Nanobody variants against a bacterial PTS EIIA type-4 domain-containing protein

The target is a bacterial PTS EIIA type-4 domain-containing protein: MKYGIVIAHGPLGDAFLKAAKSIMGTDEGLFPLSVTDMSLQEIESRLTSIVNEPCDDVEGIIVMACLRGGSSWNVSAAVAKDRPHVRLVSGLNLAMLLTFLLKRDILSLDELVEEMKKEAAKGITSLQLAG

The starting nanobody, numbered sequentially along the chain, is: QVQLVESGGGLVQAGGSLRLSCAASGFTSRVWRMEWYRQAPGKEREGVAAISSSGHGTRYADSVKGRFTISRDNAKNTVYLQMNSLKPEDTAVYYCNVFAISSNYPPQHYWGQGTQVTVSA

Modelled complex:
């Protein structure tokens, strides 16, 4: 199974998991990590502990963050570096998370990341006013 | 906080069966992995069986393969160890272990207090 870690401020990670369970009927293999009031060292330590924990059915771990380029992103990137079973994706929205759950059993780890990015962006639009 | 309570241990004749249970309570954490360990007198604690959060990834020590079955009931946050064809060398204290992840607390292992299994010849 491919597992997901949702890294976010406050209760946002838990809220994503709750929404996914409401819509898809499952939050299996999803885990939240709050960064509120945490040092960079604490975030790194917690992520490292999770990605290093043995689990007999791990095919990969995708760390999903809402924002790109913040302190939590940089630390997460460092943890993912040189770990071939770990990937990091930014711009998390509900479409991305639902795509993860829908496609994780049929796509490779790299294919899944690309599909998640594609589907997360697909719905980002605005009403076009006809001229 | 997670609390782990083992039950189902006892005295049994060789060839017999026991079913151990480990109930997790105080659940504000998500379970990554649940495991059974055992420690016989004078020996190091050893892994016996493990089960993933999905319930599909299982692992067994070679000494118990085919005799022990790990399972879980996610609705009850409970893991079970069905022990069949017990041998005197299975005599040990059996410990439940959970690796749990939460939003607000460090990912960590939690241990139960253990339950004694004694297999008489």
């Amino acid at each position: 199974m491919k597992y997901g870690i949702v890294i976010a401020h406050g209760p946002l990670g838990d809220a994503f998991l709750k929404a996914a369970k409401s819509i898809m009927g499952t939050d299996e293999g999803l885990f939240p990590l709050s960064v509120t009031d945490m040092s960079l060292q604490e975030i790194e330590s917690r992520l490292t502990s999770i990605v290093n924990e043995p689990c007999d059915d791990v095919e990969g771990i995708i760390v999903m963050a809402c924002l790109r380029g913040g302190s939590s992103w940089n630390v997460s990137a460092a943890v993912a570096k040189d770990r071939p079973h770990v990937r990091l994706v930014s711009g998390l929205n509900l479409a991305m998370l639902l795509t993860f759950l829908l496609k994780r059993d049929i796509l490779s780890l790299d294919e899944l990341v690309e599909e998640m990015k594609k589907e997360a962006a697909k719905g980002i639009t605005s009403l076009q006013l006809a001229g | 906080q997670v609390q782990l309570v083992e039950s189902g241990g006892g005295l049994v004749q060789a060839g017999g069966s026991l079913r151990l249970s480990c109930a997790a309570s105080g659940f504000t954490s998500r379970v990554w992995r649940m495991e059974w360990y055992r420690q016989a007198p004078g020996k190091e604690r050893e892994g016996v069986a493990a089960i993933s959060s999905s319930g599909h990834g299982t692992r067994y020590a070679d000494s118990v393969k085919g005799r022990f079955t790990i399972s879980r009931d996610n609705a009850k946050n409970t893991v079970y160890l069905q022990m069949n064809s017990l041998k005197p060398e299975d005599t040990a204290v059996y410990y439940c272990n959970v690796f749990a992840i939460s939003s607000n607390y460090p990912p960590q292992h939690y241990w139960g207090q253990g339950t004694q299994v004694t297999v008489s010849a």

All structures here are computed, and every statement about binding is a prediction drawn from a modeled interface, not a measurement.

The first mutant is R30G/S103A. In CDR1, Arg30 forms a salt bridge with target Asp27, hydrogen bonds to the backbone of Asp27 and Leu30, and lies against Leu17, Phe31 and Pro32. In CDR3, Ser103 hydrogen bonds to target Asp14 and Ser34. The mutant is predicted to bind far worse and has no reliable pose. Losing arginine's many contacts is a likely cause, though the two substitutions are not separated.

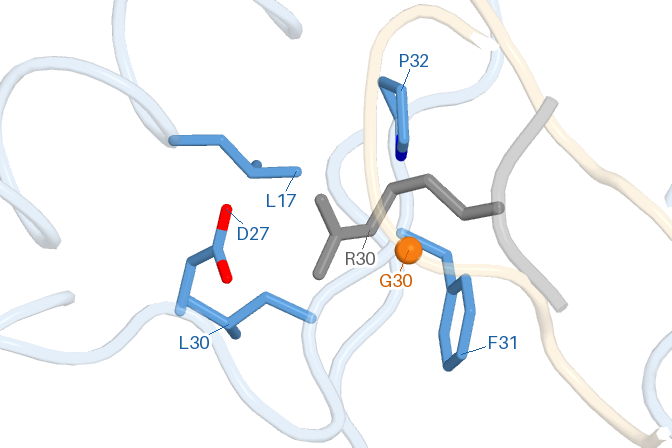
R30G near target Asp27, Leu30 and Phe31, with the old side chain gray, the new one orange and target residues blue. Dashes in these pictures mark polar contacts in a single prediction; the text follows the consensus of the predictions, so the two can differ.

R30K/F99L changes the same arginine along with CDR3 Phe99, which rests on target Glu53. It comes out ahead in the prediction and becomes the working design. Lys30 keeps the salt bridge, both backbone hydrogen bonds and the contact with target Phe31, while Leu99 sits on target Ser49. The pose shifts: binder Trp32 and Arg33 give up target Glu53 and Pro54 and bond to the backbone of Ile50 and Ser49, respectively. The smaller leucine may let CDR1 settle against this helix, but either substitution could be responsible.

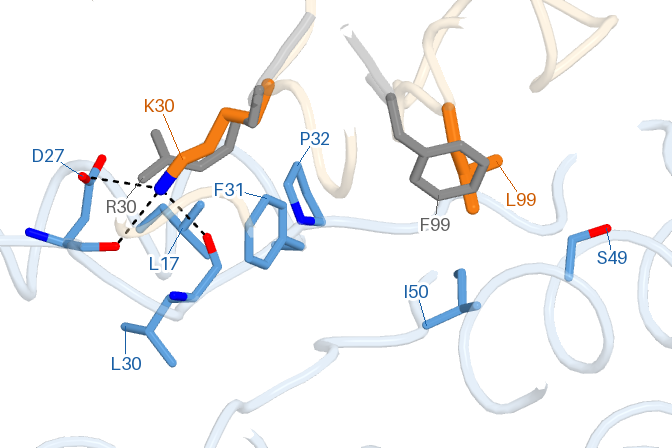
R30K and F99L with target Asp27, Leu30, Phe31, Ser49 and Ile50.

S53R/Q108E alters two peripheral residues: CDR2 Ser53 grazes target Tyr3 and Phe31, and CDR3 Gln108 grazes target Arg46. Predicted binding is much worse than for the working design, and the nanobody cannot be placed with confidence. Glutamate might have paired with Arg46, but arginine may be too bulky beside the target's aromatic rings.

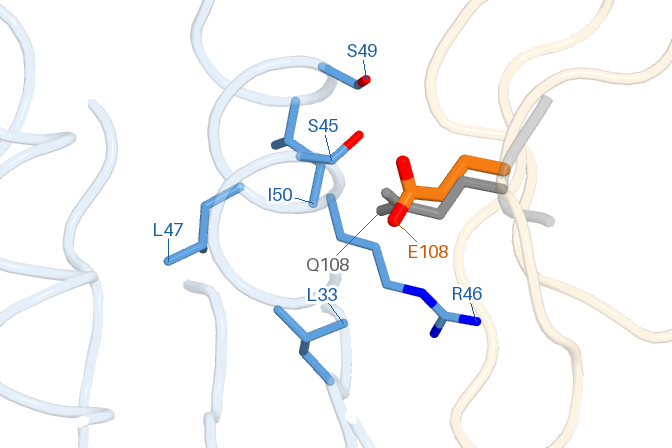
Q108E beside target Ser45, Arg46, Ser49 and Ile50.

In S52R/P106D, the CDR2 serine being replaced touches target Cys55 and hydrogen bonds to Asp57, while the CDR3 proline leans on target Arg46. This mutant falls far behind in the prediction, with no dependable pose. Both new charges look complementary to their neighbors, so the cost may lie in fit or loop shape.

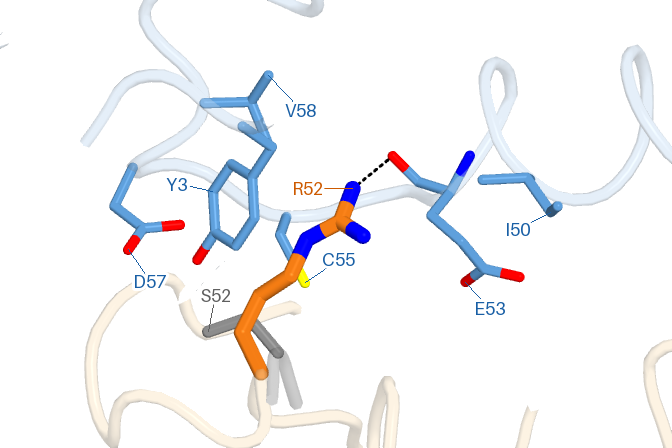
S52R among target Glu53, Cys55 and Asp57.

K30Y replaces the lysine that bonds to target Asp27 and Leu30 and lies on Phe31. This single substitution is predicted to bind far worse. No convincing complex emerges, probably because tyrosine has neither the charge for the salt bridge nor the means to donate hydrogen bonds to two backbone carbonyls.

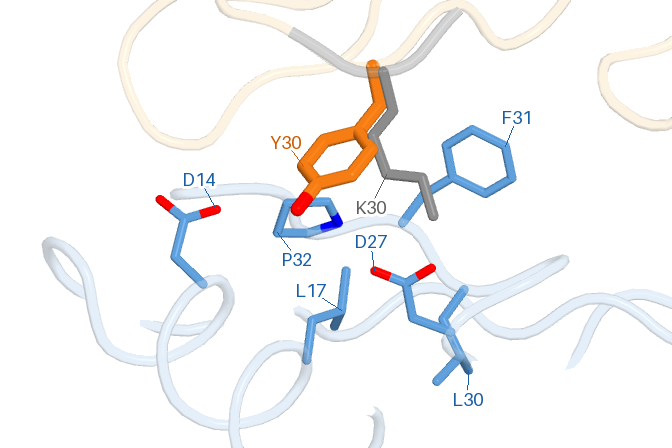
K30Y with target Asp27, Leu30 and Phe31.

L99T/I101Y changes CDR3 at Leu99, on target Ser49, and at Ile101, which nestles among target Phe31, Leu33 and Ile50. The prediction puts it far behind and leaves its placement uncertain. Tyrosine may be too large and polar for that hydrophobic patch, and threonine may cover the helix less well than leucine.

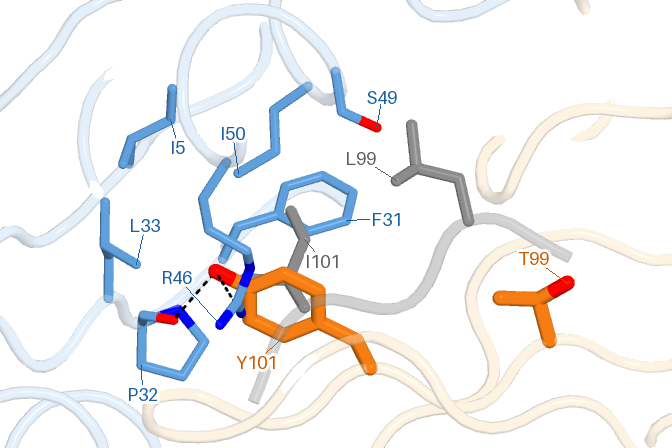
L99T and I101Y against target Phe31, Leu33, Ser49 and Ile50.

Next is S103A/Y105W. Binder Ser103 hydrogen bonds to target Asp14, and the backbone of binder Tyr105 bonds to target Arg46. The pair is predicted to bind worse. Ala103 touches target Asp14 and Pro32 and makes a backbone bond to Ser34, whereas Trp105 only brushes Ser34. Nearby CDR3 residues gain contacts, but these apparently do not repay the lost hydrogen bonds.

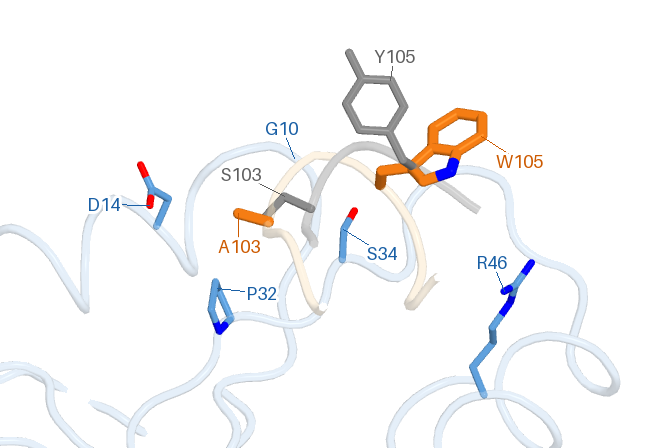
S103A and Y105W near target Asp14, Pro32, Ser34 and Arg46.

K30N/S53H exchanges the lysine paired with target Asp27 and the serine at the edge of target Tyr3 and Phe31. It comes out far behind in the prediction. Both new residues lie against Phe31, but the salt bridge and backbone hydrogen bonds of position 30 are gone. Asparagine is neutral and probably too short to stand in for lysine.

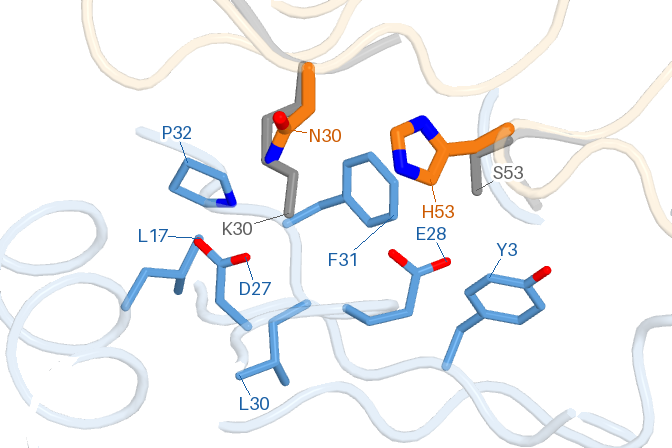
K30N and S53H around target Tyr3, Asp27, Leu30 and Phe31.

V31I/S53G/Y105K spans all three CDRs. Binder Val31 and Ser53 both skim target Phe31, and the backbone of binder Tyr105 bonds to target Arg46. The mutant is predicted to bind better, and all three substitutions enter the working design. Lys105 meets target Asp37 and hydrogen bonds to its backbone, Ile31 remains marginal, and Gly53 makes no lasting contact. Binder Ser54 loses its bond to target Asp57. Lysine plausibly suits the acidic loop residue, although its share of the gain is unknown.

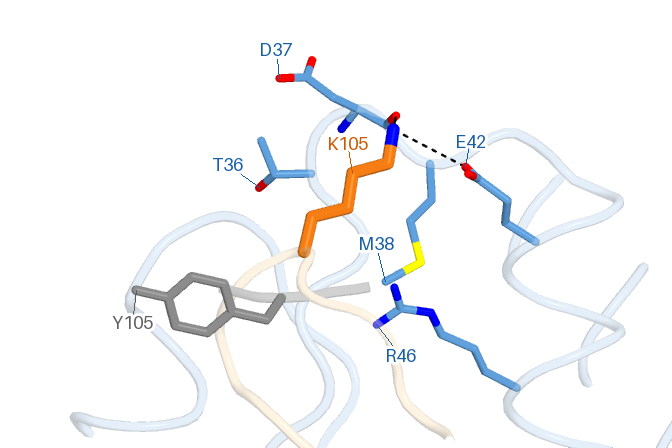
Y105K beside target Asp37, Met38, Glu42 and Arg46.

K30R/I51V/S103F involves the lysine at target Asp27, a CDR2 isoleucine that just reaches target Cys55, and the serine contacting target Asp14, Pro32 and Ser34. Predicted binding is far worse, with no trustworthy pose. Since arginine fits at position 30 in the starting design, suspicion falls more on phenylalanine, which puts a large ring in a small polar site.

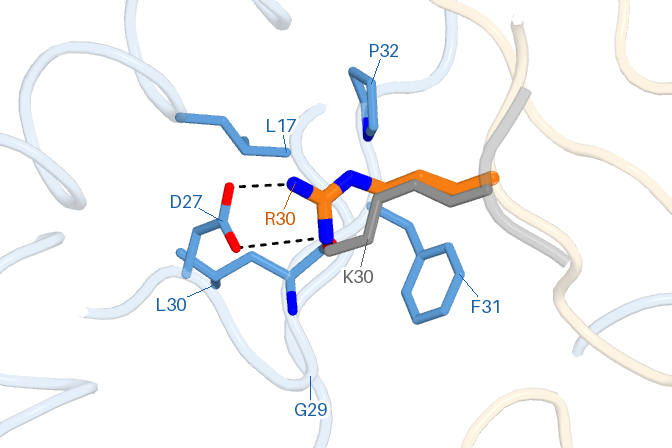
K30R with target Leu17, Asp27, Leu30 and Phe31.

S102G removes the side chain of CDR3 Ser102, whose backbone hydrogen bonds to that of target Ser34. The prediction places it ahead, so the working design takes on Gly102. The backbone bond now goes to target Pro32, on the same strand, and binder Ser103 no longer rests on that proline. Glycine's conformational freedom may let the loop meet the strand with less strain.

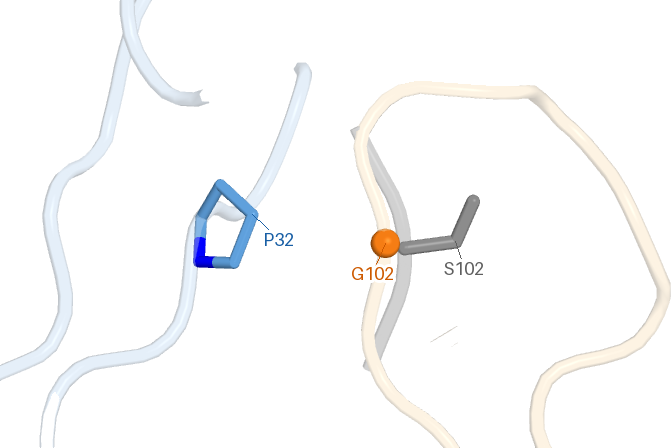
S102G next to target Pro32.

G102S/K105R changes the glycine bonded to target Pro32 and the lysine that by now only grazes target Asp37. This mutant is predicted to bind worse. Ser102 makes only glancing contacts, without a backbone bond, and Arg105 hardly reaches target Arg46. The result fits a preference for glycine at 102, though arginine may contribute.

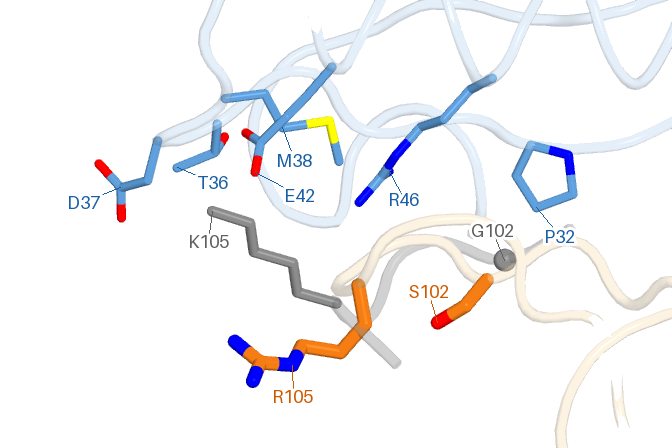
G102S and K105R with target Pro32, Asp37 and Arg46.

I31A shortens a CDR1 residue in faint contact with target Phe31. It comes out behind in the prediction. Alanine has the same faint contact, and binder Ser54 even regains its bond to target Asp57, so the contacts do not explain the loss. The larger side chain may help shape CDR1.

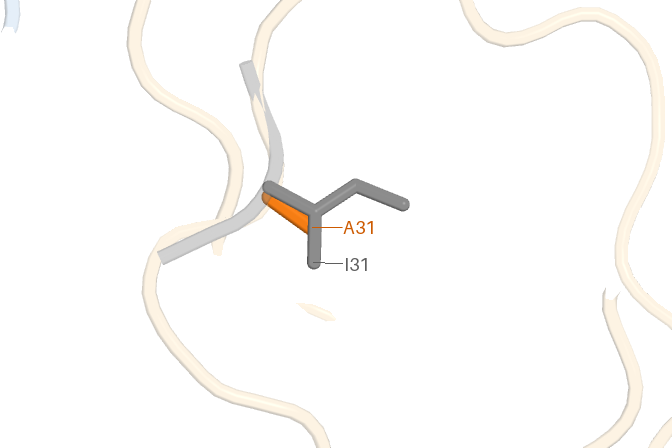
I31A, with no target residue close enough to be drawn.

L99R puts a charge in place of the leucine resting on target Ser49. The mutant is predicted to bind much worse. Arg99 forms a salt bridge with target Glu53, but binder Trp32 and Arg33 lose their hydrogen bonds to the target backbone at Ser49, Ile50 and Asn52. The new ion pair seems to come at the expense of CDR1's more valuable hold on this segment.

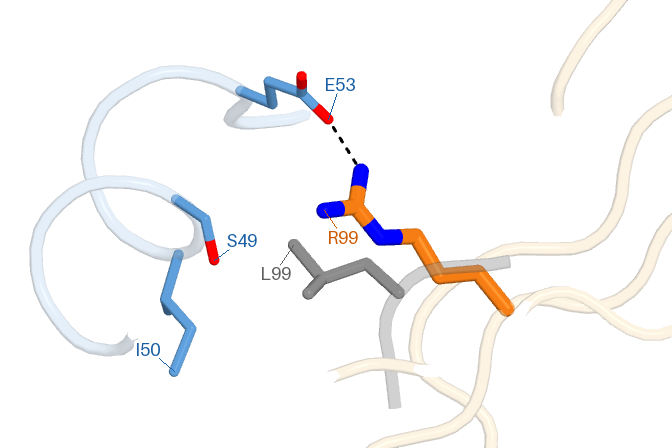
L99R near target Ser49, Ile50 and Glu53.

I51P replaces the CDR2 isoleucine that lightly touches target Cys55. It lands far behind in the prediction and has no settled pose. So slight a contact hardly accounts for this; proline more likely distorts the strand leading into CDR2.

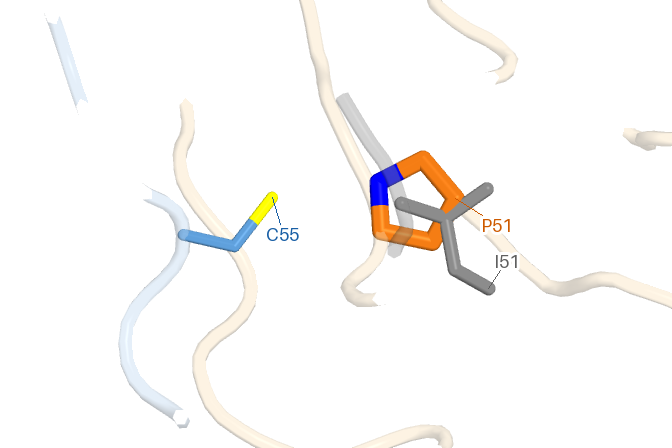
I51P near target Cys55, laid onto the earlier design's pose.

L99K/I101P substitutes the leucine on target Ser49 and the isoleucine among target Phe31, Leu33 and Ile50. Binding is predicted to be far worse, and the complex is poorly defined. Lysine may share arginine's difficulty at 99, while proline probably sacrifices hydrophobic contact and bends CDR3.

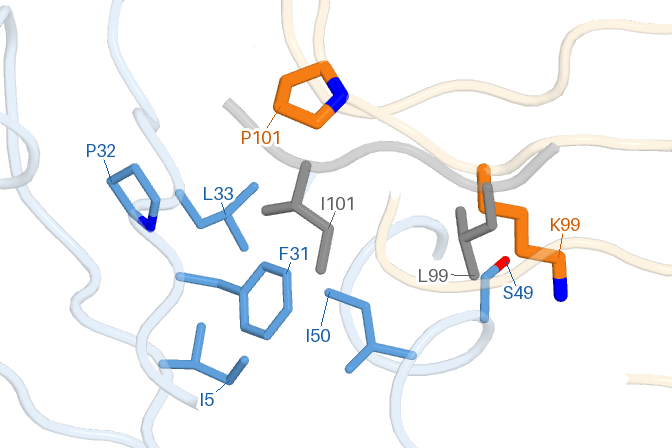
L99K and I101P laid onto the earlier design's pose, with target Phe31, Leu33, Ser49 and Ile50.

I31E/L99Y/Q108S alters the isoleucine near target Phe31, the leucine on target Ser49, and binder Gln108, which now lies along target Arg46 and hydrogen bonds to its side chain and backbone. The prediction leaves it far behind, without a reliable placement. Serine is probably too short to keep glutamine's bonds, and the other two substitutions may add to the cost.

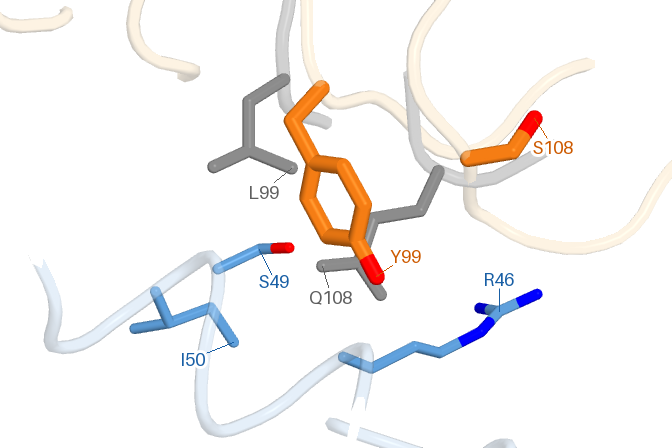
L99Y and Q108S laid onto the earlier design's pose, with target Arg46, Ser49 and Ile50.

L99Y/K105G changes the same leucine on target Ser49 and the lysine skimming target Asp37. It is predicted to bind far worse. Tyr99 covers target Ser49 and Ile50 and bonds to the Arg46 backbone, but binder Ile101 loses target Leu33, and Gly105 has no stable contact. The ring may nudge CDR3 off the hydrophobic patch, or glycine may loosen the loop.

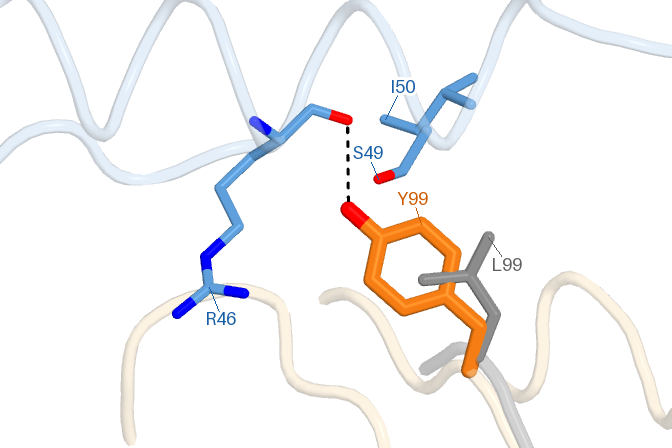
L99Y against target Arg46, Ser49 and Ile50.

The best design overall carries R30K/V31I/S53G/F99L/S102G/Y105K. Its interface is modeled with confidence, and it is predicted to bind far better than the starting nanobody: QVQLVESGGGLVQAGGSLRLSCAASGFTSKIWRMEWYRQAPGKEREGVAAISGSGHGTRYADSVKGRFTISRDNAKNTVYLQMNSLKPEDTAVYYCNVLAIGSNKPPQHYWGQGTQVTVSA

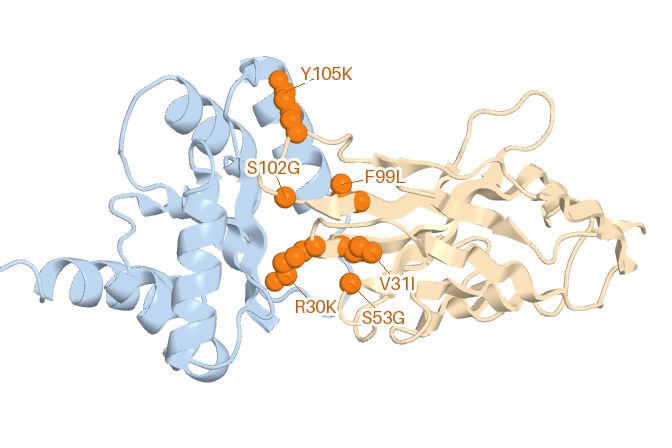
The whole final complex, with the target pale blue, the binder pale orange and side chains that differ from the start as orange spheres.

Against this target, the predictions favor a hydrophobic center surrounded by hydrogen bonds, many of them to the target's backbone. Binder Trp32 and Ile101 supply aromatic and branched aliphatic side chains to the patch around target Phe31 and Ile50. Position 30 calls for a long, positive side chain, lysine in the best design, that reaches target Asp27 and the nearby backbone. Leucine is favored at 99, where it leaves binder Trp32 and Arg33 bonded to the target helix. Glycine is favored over serine at 102, and isoleucine over alanine at 31.

Around the edge, the best design keeps polar side chains: Ser103 at target Asp14, Gln108 at target Arg46, Ser52 at target Asp57 and Arg59 at target Glu53, though none is tested alone. The predictions argue against neutral residues at 30, positive charge at 99 and proline at 51. With less certainty, because these come with other substitutions, they also disfavor aromatic rings at 99, 101 and 103 and proline at 101. An added salt bridge or extra packing is not favored when it displaces contacts the interface already has.